# Nanobody substitutions against a Dinophyceae protein-tyrosine-phosphatase

The target is a protein-tyrosine-phosphatase from Dinophyceae: MLSWCKRACFEDDGVHYLRVPVRDEQGADLLTHLGDAVDFIDSALAAGGVVLVHCKHGQSRSASVVAAWLMKANGWNPQQSLAHLKHCRPRVSPNCGFLRQLELFYESLS

The starting nanobody, numbered sequentially and not by an antibody scheme: EVQLVESGGGLVQPGGSLRLSCAASGFAILVYLMSWVRQAPGKGLEWVSYISGAEGTTNYADSVKGRFTISRDNSKNTLYLQMNSLRAEDTASYYCARYNHIYEEYTVWGQGTLVTVSS

Co-folded model of the target and the binder:
């Protein structure tokens, strides 16, 4: 079931997958997955791969993972990262619990 | 470099108390699921407790519920285990460990601190 999960994956044989089994709920623990998810993205990109980050609606869970990656990769704060994503995809709207968790992740990077 | 260093172990009488500390460096403990795991002499590893997430959700093995309390101080980047009402069966090396969701296993471990509960 992929409706409630985030994953980076390729469709073909030999594709590496990471599932982030987190519901789109304010109280769901996304934070302890973000370091692993960002490292997964970094490793795939360093190997010259392509990463697909998706969830059912592309608004909250997957957007939060990509924002976390942008914060680490570009040194952006959560507001800058989400503004960039919202410019690219206007429906980006992480739930308020995930927004708090993104701020905590950002603080952990310094 | 990612590192975990435990301290606070020692010899204590049954019914006594100890507080273990685990200093983390190279990462923030707030953003990981952190655990205490113990190994009694000649036995396998036994999970004791974890703390996880922004709210600091905790859980305990049945053998320690009501006696042990896991906590953390994020500003000091330190994990704690308060152990009360200690029993002889709590004698073990106590390790702190960081969980990795990719591998579904603990991938960063400390060296351990020995707790001996004896008269």
């Amino acid at each position: 079931m992929l409706s409630w999960c985030k994953r980076a994956c390729f469709e073909d044989d030999g594709v590496h997958y990471l599932r982030v089994p987190v519901r789109d709920e304010q109280g769901a623990d996304l934070l302890t997955h973000l370091g692993d998810a960002v490292d997964f993205i970094d490793s795939a990109l360093a190997a010259g791969g392509v990463v697909l980050v998706h969830c059912k609606h592309g608004q909250s869970r997957s957007a939060s993972v990509v924002a976390a990656w942008l914060m680490k990769a570009n040194g952006w704060n959560p507001q800058q990262s989400l503004a960039h994503l919202k410019h690219c995809r206007p429906r980006v709207s992480p739930n308020c619990g995930f927004l708090r968790q993104l701020e905590l992740f950002y603080e952990s990077l310094s | 470099e990612v590192q975990l260093v435990e301290s606070g172990g020692g010899l204590v009488q049954p019914g006594g108390s100890l507080r273990l500390s685990c200093a983390a460096s190279g990462f923030a403990i707030l953003v990981y699921l952190m655990s205490w795991v113990r190994q009694a002499p000649g036995k396998g590893l036994e999970w004791v407790s974890y703390i996880s997430g922004a709210e600091g959700t905790t859980n305990y093995a049945d053998s320690v519920k009501g006696r042990f309390t896991i906590s953390r101080d994020n500003s000091k980047n330190t994990l704690y285990l308060q152990m009360n009402s200690l029993r002889a069966e709590d004698t073990a090396s106590y390790y702190c460990a960081r969980y990795n969701h990719i591998y579904e296993e603990y991938t960063v471990w400390g060296q351990g601190t020995l707790v001996t509960v004896s008269s």

All structures and binding effects described here are computed predictions, not laboratory measurements.

## 1. V31F, L33I, S52Y and G53D

How does the starting design respond to two aromatic rings, an isoleucine and an aspartate across CDR1 and CDR2?

Prediction: The variant comes out far behind the starting design, which remains the reference. There, binder Val31 rests against target Leu31, and binder Ser52 hydrogen-bonds to target Asp29. The variant cannot be placed reliably on the target. Its rings may crowd those contacts, and its new aspartate may repel Asp29.

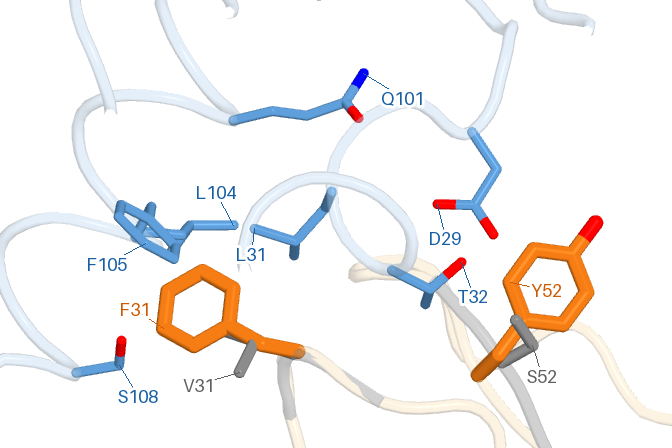
V31F and S52Y laid onto the reference pose near target Asp29 and Leu31, with old side chains gray, new ones orange and target residues blue. These views use one predicted model apiece and draw its polar contacts as dashes; the text goes by what most predictions agree on, which may be fewer bonds.

## 2. Y32S, A54G, N100Y and H101S

What happens when one side chain shrinks in each CDR and CDR3 gains a tyrosine?

Prediction: This combination falls far behind the reference, and its binding position is uncertain. Binder His101 originally lies against target Thr32 and His33, hydrogen-bonding to Thr32 and, through its backbone, to target Asp36. Serine probably cannot fill the ring's space, although any of the four substitutions could contribute.

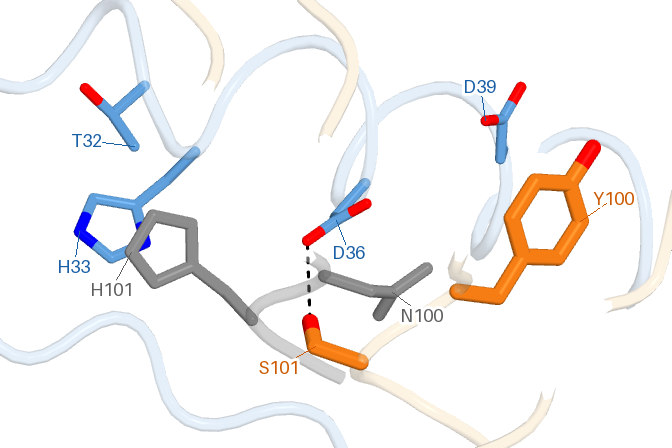
H101S and N100Y beside target Thr32, His33, Asp36 and Asp39.

## 3. Y32F and N100E

What follows from removing a hydroxyl in CDR1 and adding a negative charge in CDR3?

Prediction: The pair comes out far behind, without a dependable placement. In the reference, binder Tyr32 and Asn100 both graze target Asp36. Glutamate would put a like charge near that aspartate, a plausible cost that cannot be separated from the loss of the hydroxyl.

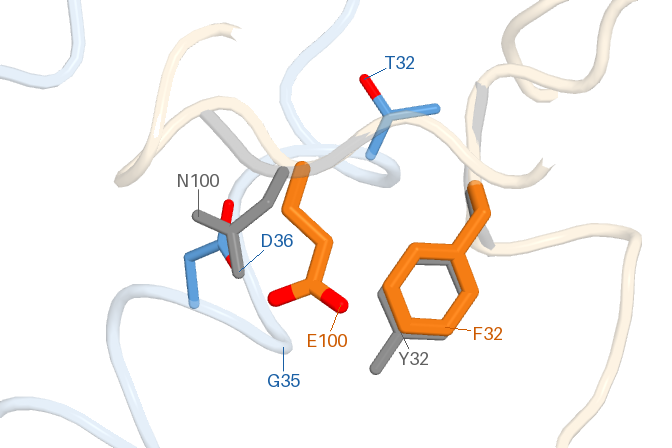
Y32F and N100E near target Thr32, Gly35 and Asp36.

## 4. Y32G, L33S and H101N

How do smaller residues in CDR1 and CDR3 fare?

Prediction: They leave the variant far behind the reference, with its contacts unresolved. Asparagine can form hydrogen bonds, but lacks the ring that binder His101 offers target Thr32 and His33. Binder Tyr32 and Leu33 touch the target only lightly, so replacing them may matter more for loop shape.

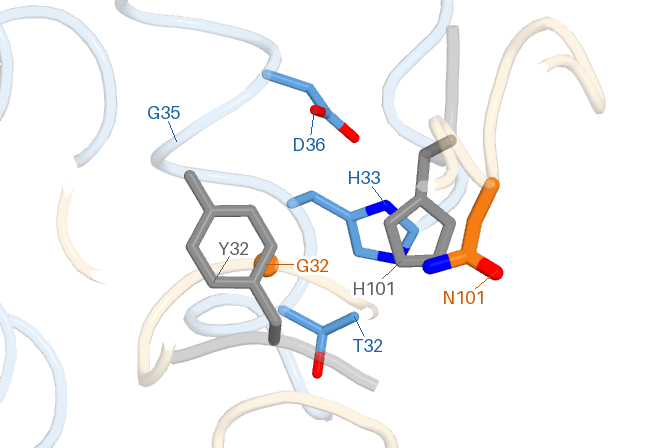
H101N and Y32G with target Thr32, His33, Gly35 and Asp36.

## 5. V31H and A54I

What is the effect of histidine in CDR1 together with isoleucine in CDR2?

Prediction: The variant ends up far behind and finds no convincing fit. In the reference, binder Val31 meets target Leu31, while binder Ala54 skims target Leu31, Gln101 and Leu104. A polar ring and a larger branched side chain may be too much for this largely nonpolar patch.

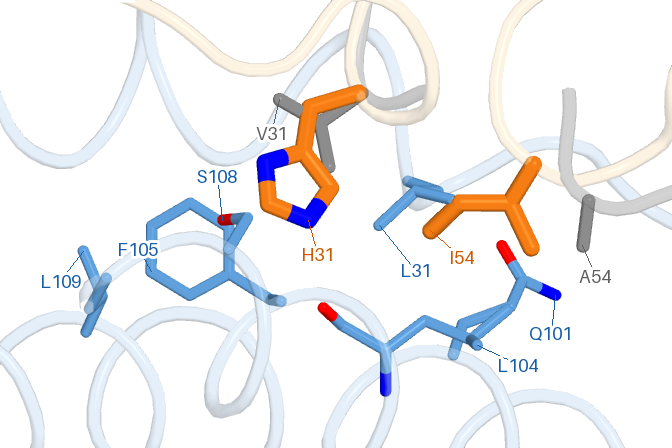
V31H and A54I laid onto the reference pose near target Leu31, Gln101, Leu104 and Phe105.

## 6. Y32R, L33F and G53N

Where does a variant land with arginine and phenylalanine in CDR1 and asparagine in CDR2?

Prediction: It lands far behind the reference. All three original residues brush target Thr32, and binder Tyr32 also borders target Asp36. Arginine could in principle pair with that aspartate, but no trustworthy arrangement emerges. The faint original contacts do not explain the result.

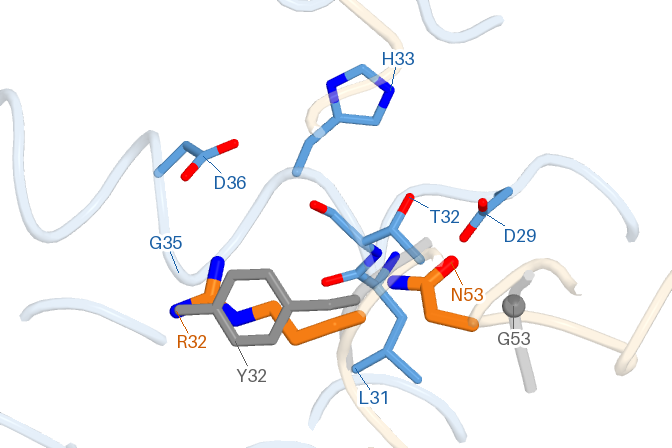
Y32R and G53N overlaid on the reference pose beside target Asp29, Thr32 and Asp36.

## 7. L30F, V31I, G53S and A54S

What do larger hydrophobic residues in CDR1 and two serines in CDR2 do?

Prediction: Together they come out far behind, and the new interface is undetermined. Binder Leu30 and Val31 already cover target Leu31 in the reference, with Leu30 also reaching target Leu104. Each substitution adds volume, which may keep the two loops from settling against the target.

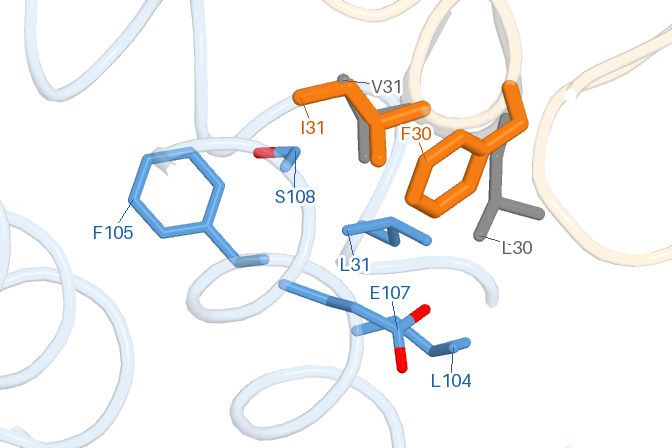
V31I and L30F near target Leu31, Leu104, Phe105 and Ser108.

## 8. Y32W and G53L

How does tryptophan in CDR1 combine with leucine in CDR2?

Prediction: The result is far behind the reference, with no reliable geometry. Binder Tyr32 originally skirts target Thr32, Gly35 and Asp36, and binder Gly53 sits by target Asp29 and Thr32. Light contact need not mean spare room, and leucine may suit those polar neighbours poorly.

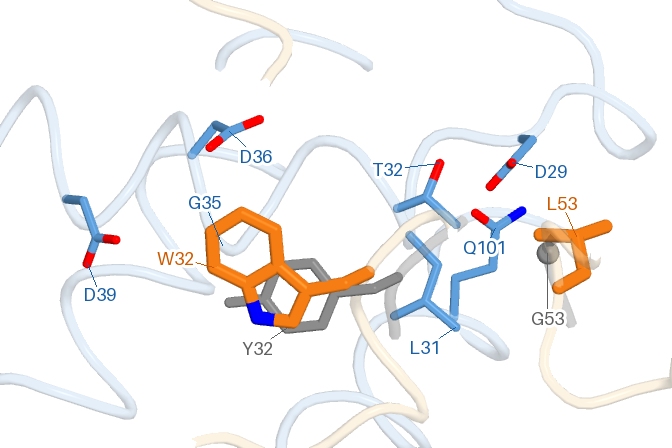
Y32W and G53L with target Asp29, Thr32, Gly35 and Asp36.

## 9. V31A, Y32H and S52K

What comes of alanine and histidine in CDR1, with lysine in CDR2?

Prediction: This variant comes out ahead and becomes the reference. Where binder Val31 touched target Leu31, Ala31 meets target Phe105 and forms a backbone-to-backbone hydrogen bond with target Gly35. Binder His32 rests on Gly35, which tyrosine only grazed. Binder Lys52 gives up serine's hydrogen bond to target Asp29 and lies against target Thr32.

Elsewhere, the backbone of binder Gly53 gains a hydrogen bond to target Thr32, while binder His101 trades its bond to Thr32 for one to target Asp36. Smaller CDR1 side chains may let the loop approach the target helix where glycine leaves its backbone accessible, though no substitution is tested alone.

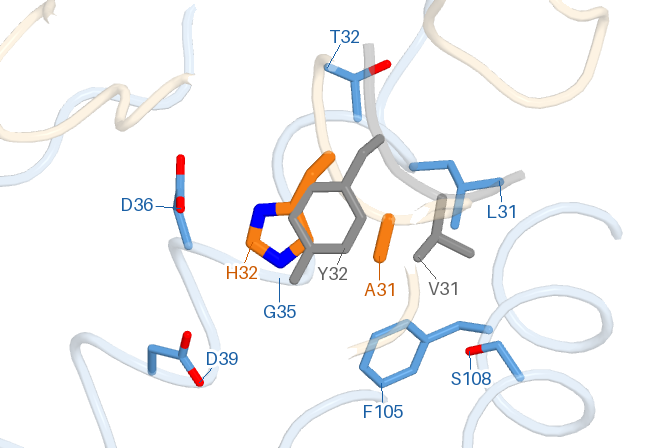
V31A and Y32H beside target Leu31, Gly35 and Phe105.

## 10. A31P and L33V

How does CDR1 respond to proline and valine?

Prediction: The variant drops far behind the new reference and cannot be positioned with confidence. Binder Ala31 shares a backbone hydrogen bond with target Gly35. Proline lacks an amide hydrogen and restricts backbone shape, so it may disrupt that bond. Shortening binder Leu33, at the edge of target Thr32, could also contribute.

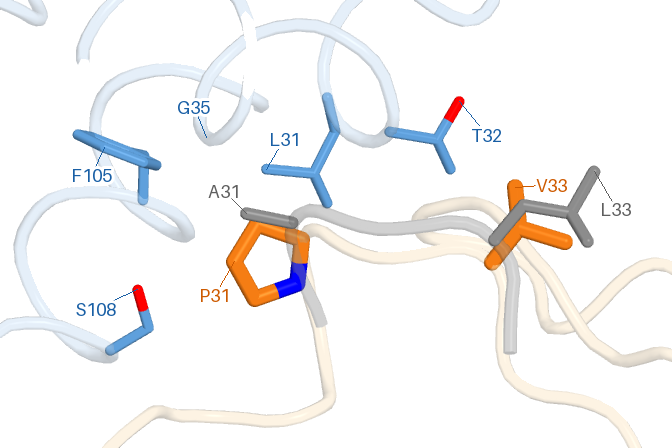
A31P and L33V near target Thr32, Gly35 and Phe105.

## 11. L30I, A54P, G56D and Y99F

What happens with isoleucine in CDR1, proline and aspartate in CDR2, and phenylalanine in CDR3?

Prediction: The set comes out ahead, and all four substitutions pass into the reference. Binder Pro54 nestles against target Asp29, Leu31 and Gln101, which alanine only skimmed. Its compact ring may fill space while steadying CDR2, although the credit cannot be assigned to it alone.

Binder Ile30 keeps leucine's contact with target Leu31 but, in this model, not the one with Leu104. Binder Asp56, like the glycine before it, makes no consistent target contact, and binder Phe99 remains on the fringe of target Asp36.

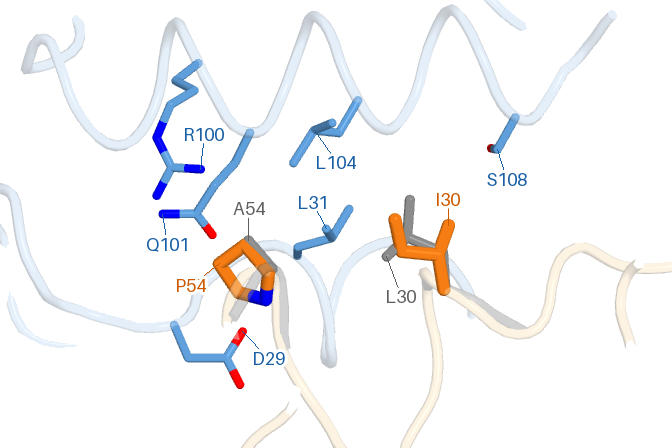
A54P and L30I with target Asp29, Leu31, Gln101 and Leu104.

## 12. K52R and N100S

What does exchanging one positive residue for another in CDR2 do, alongside serine in CDR3?

Prediction: The pair moves ahead, giving the next reference. Binder Arg52 keeps lysine's contact with target Thr32 and adds a salt bridge to target Asp29, plausibly because its longer side chain and broad charged group reach the carboxylate more easily.

Binder Ser100, like asparagine, only brushes target Asp36, while binder His101 shifts its packing from target Thr32 to Asp36. The salt bridge is a likely contributor, but the two substitutions are not separated.

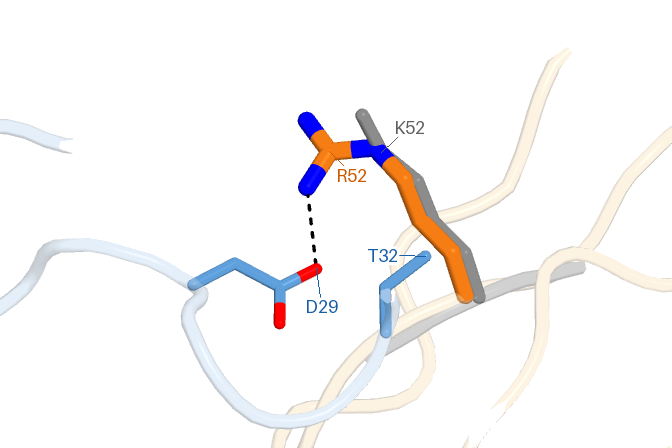
K52R beside target Asp29 and Thr32.

## 13. I30L, G53S and F99W

How does restoring leucine in CDR1 fare with serine in CDR2 and tryptophan in CDR3?

Prediction: The variant comes out far behind, its placement unclear. In the reference, binder Ile30 touches target Leu31 and Leu104, and the backbone of binder Gly53 bonds to target Thr32. Even serine might hinder so close an approach. Leucine was accommodated earlier, but tryptophan's bulk near target Asp36 is another possible cost.

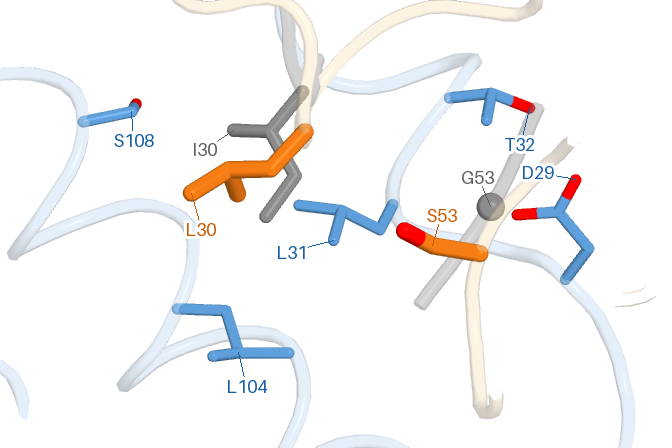
I30L and G53S near target Asp29, Leu31, Thr32 and Leu104.

## 14. I30N, A31P and L33H

What results from two polar residues and a proline in CDR1?

Prediction: These put the variant far behind the reference, with no credible bound arrangement. Asparagine is probably a poor substitute for binder Ile30 against target Leu31 and Leu104. Proline may again disturb the backbone bond between binder Ala31 and target Gly35.

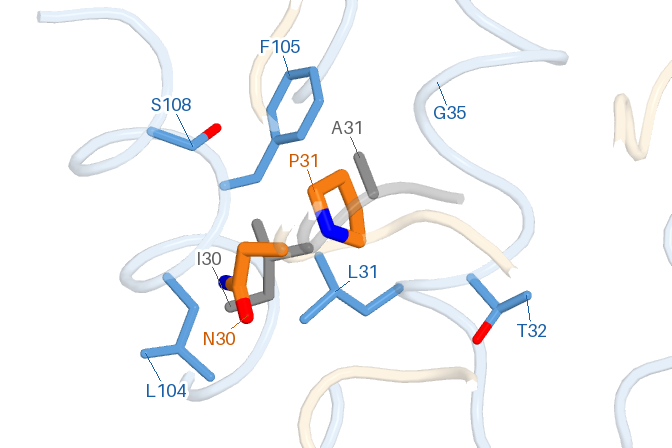
A31P and I30N laid onto the reference pose near target Leu31, Gly35, Leu104 and Phe105.

## 15. I30L, H32Y and R52Y

What if two CDR1 positions return to their starting residues while CDR2 takes a tyrosine?

Prediction: The design falls far behind the reference, and its contacts cannot be established. Neutral tyrosine cannot reproduce the salt bridge from binder Arg52 to target Asp29. Enlarging binder His32 may also upset the fit against target Gly35.

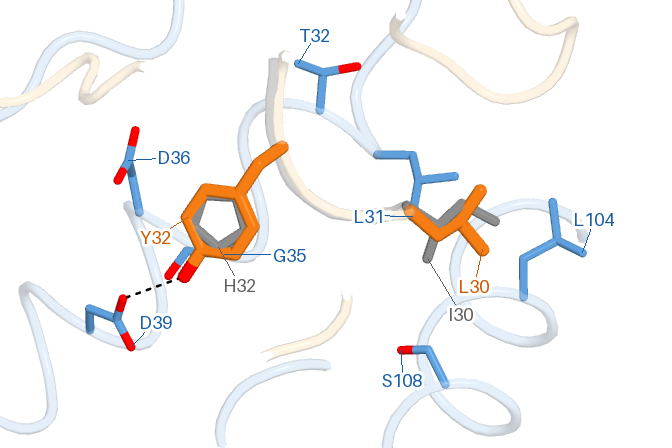
H32Y and I30L with target Leu31, Gly35, Asp36 and Leu104.

## 16. G53R, P54I and I102W

How do larger side chains in CDR2 and CDR3 compare with the reference?

Prediction: They come out far behind, without a well-defined complex. Arginine may disturb the backbone bond from binder Gly53 to target Thr32, and replacing binder Pro54 removes a constraint on the loop. Tryptophan may be too large for the site that binder Ile102 occupies against target Leu18, Asp36 and Phe40.

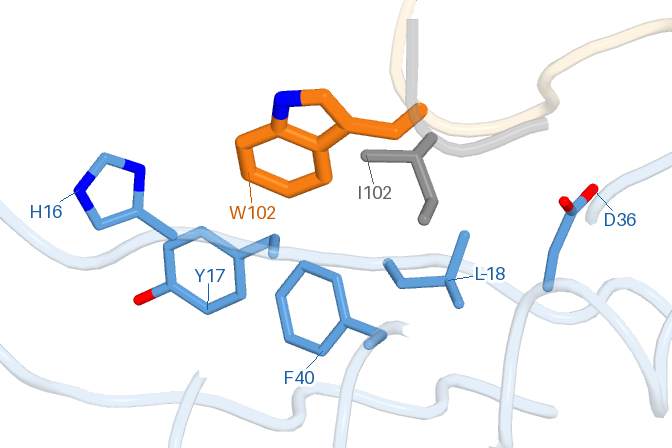
I102W overlaid on the reference pose beside target Leu18, Asp36 and Phe40.

## 17. P54R, E55P, F99I and I102S

What follows when arginine and proline enter CDR2, and isoleucine and serine enter CDR3?

Prediction: The variant finishes far behind the reference, its orientation in doubt. It removes the charge that pairs binder Glu55 with target Arg100 and puts a positive residue next door, possibly turning attraction into repulsion. Serine also lacks the nonpolar surface that binder Ile102 presents to target Leu18 and Phe40.

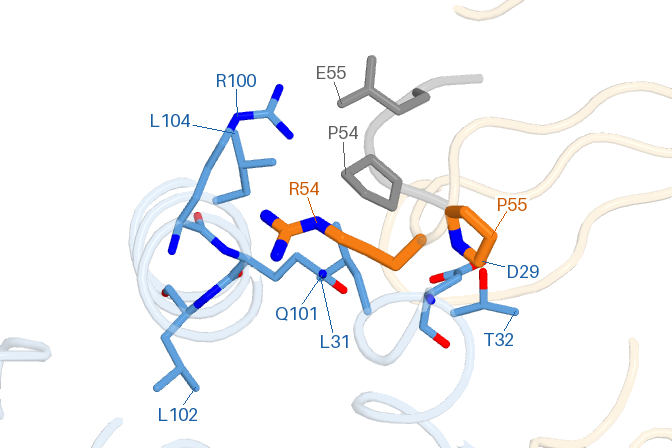
P54R and E55P laid onto the reference pose near target Asp29, Leu31, Arg100 and Gln101.

## 18. I30L, H32Y, L33E and R52K

How do three earlier residues in CDR1 and CDR2 behave alongside a new CDR1 glutamate?

Prediction: This variant comes out far behind the reference, though it does have a defined interface. Binder Leu30 adds contact with target Ser108, and binder Tyr32 lies against target Gly35 and Asp36 while hydrogen-bonding to Asp39. However, binder Lys52 lacks the salt bridge to target Asp29, and binder His101 loses packing and a hydrogen bond with target Asp36.

Binder Glu33 only grazes target Thr32, as leucine did, but its charge may be unwelcome near this acidic surface. The added contacts apparently do not offset the losses.

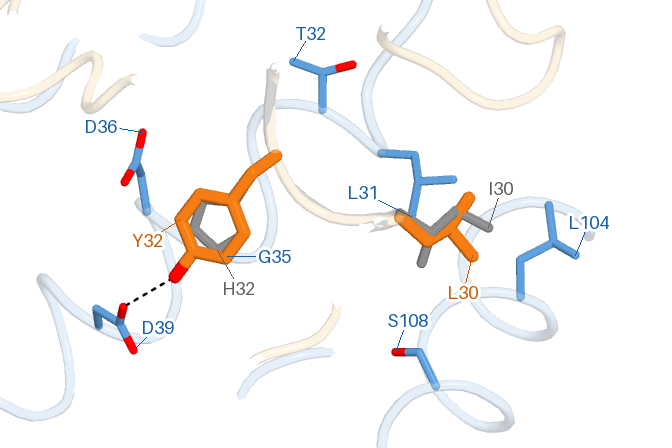
H32Y and I30L beside target Leu31, Gly35, Asp36, Asp39 and Ser108.

## 19. H32S, R52N, S100H and I102F

What is the effect of shrinking residues in CDR1 and CDR2 while adding two rings to CDR3?

Prediction: The variant ends far behind, so the reference stands. No dependable binding position emerges. Serine probably covers target Gly35 less well than binder His32, and asparagine cannot replace the salt bridge from binder Arg52 to target Asp29. The new rings may also crowd the area around target Leu18 and Asp36.

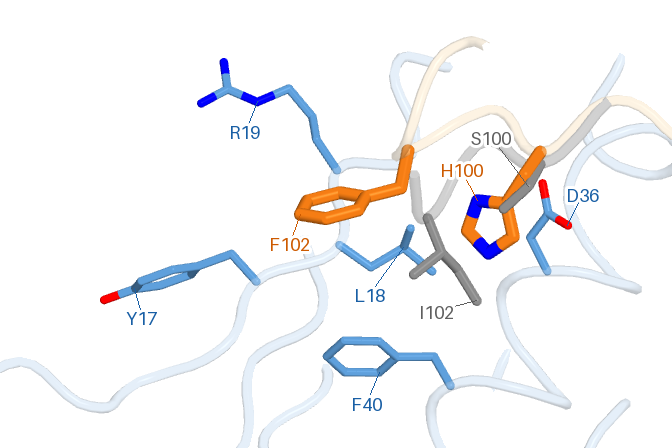
I102F and S100H near target Leu18, Asp36 and Phe40.

## The final design and what the target wants

Variant 12 is the best overall and comes out far ahead of the starting design in the prediction, with a confidently modelled interface. It carries L30I, V31A, Y32H, S52R, A54P, G56D, Y99F and N100S.

Its sequence is: EVQLVESGGGLVQPGGSLRLSCAASGFAIIAHLMSWVRQAPGKGLEWVSYIRGPEDTTNYADSVKGRFTISRDNSKNTLYLQMNSLRAEDTASYYCARFSHIYEEYTVWGQGTLVTVSS

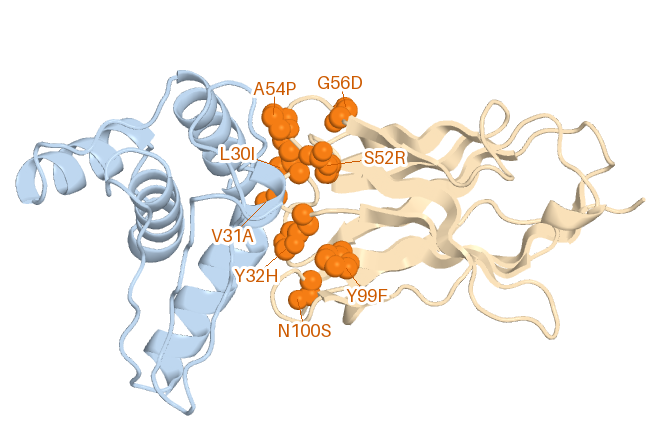
The whole final complex, with the target pale blue, the binder pale orange and side chains that differ from the start as orange spheres.

Because substitutions always come in groups, preferences at single positions are inferences. In CDR1, the predictions favor a compact fit against the target helices. Binder Ala28 meets target Ser108, and aliphatic Ile30 covers target Leu31 and Leu104. The binder's small Ala31 touches target Phe105 and bonds through its backbone to target Gly35, with binder His32 alongside.

In CDR2, they favor complementary charges around two compact residues. Binder Arg52 pairs with target Asp29, and binder Glu55 with target Arg100. Between them, Gly53 brings its backbone to target Thr32, and Pro54 fits against target Asp29, Leu31 and Gln101. In CDR3, they favor the hydrogen-bonding ring of His101 at target His33 and Asp36, and the medium-sized hydrophobic Ile102 at target Leu18 and Phe40.

The predictions disfavor combinations that replace binder Leu33, Gly53, His101 or Ile102, put proline or a bulky residue at binder position 31, or give up either salt bridge. They also suggest caution with negative charges placed directly beside target Asp29 or Asp36. Overall, they favor close backbone contact and matched charges over added bulk.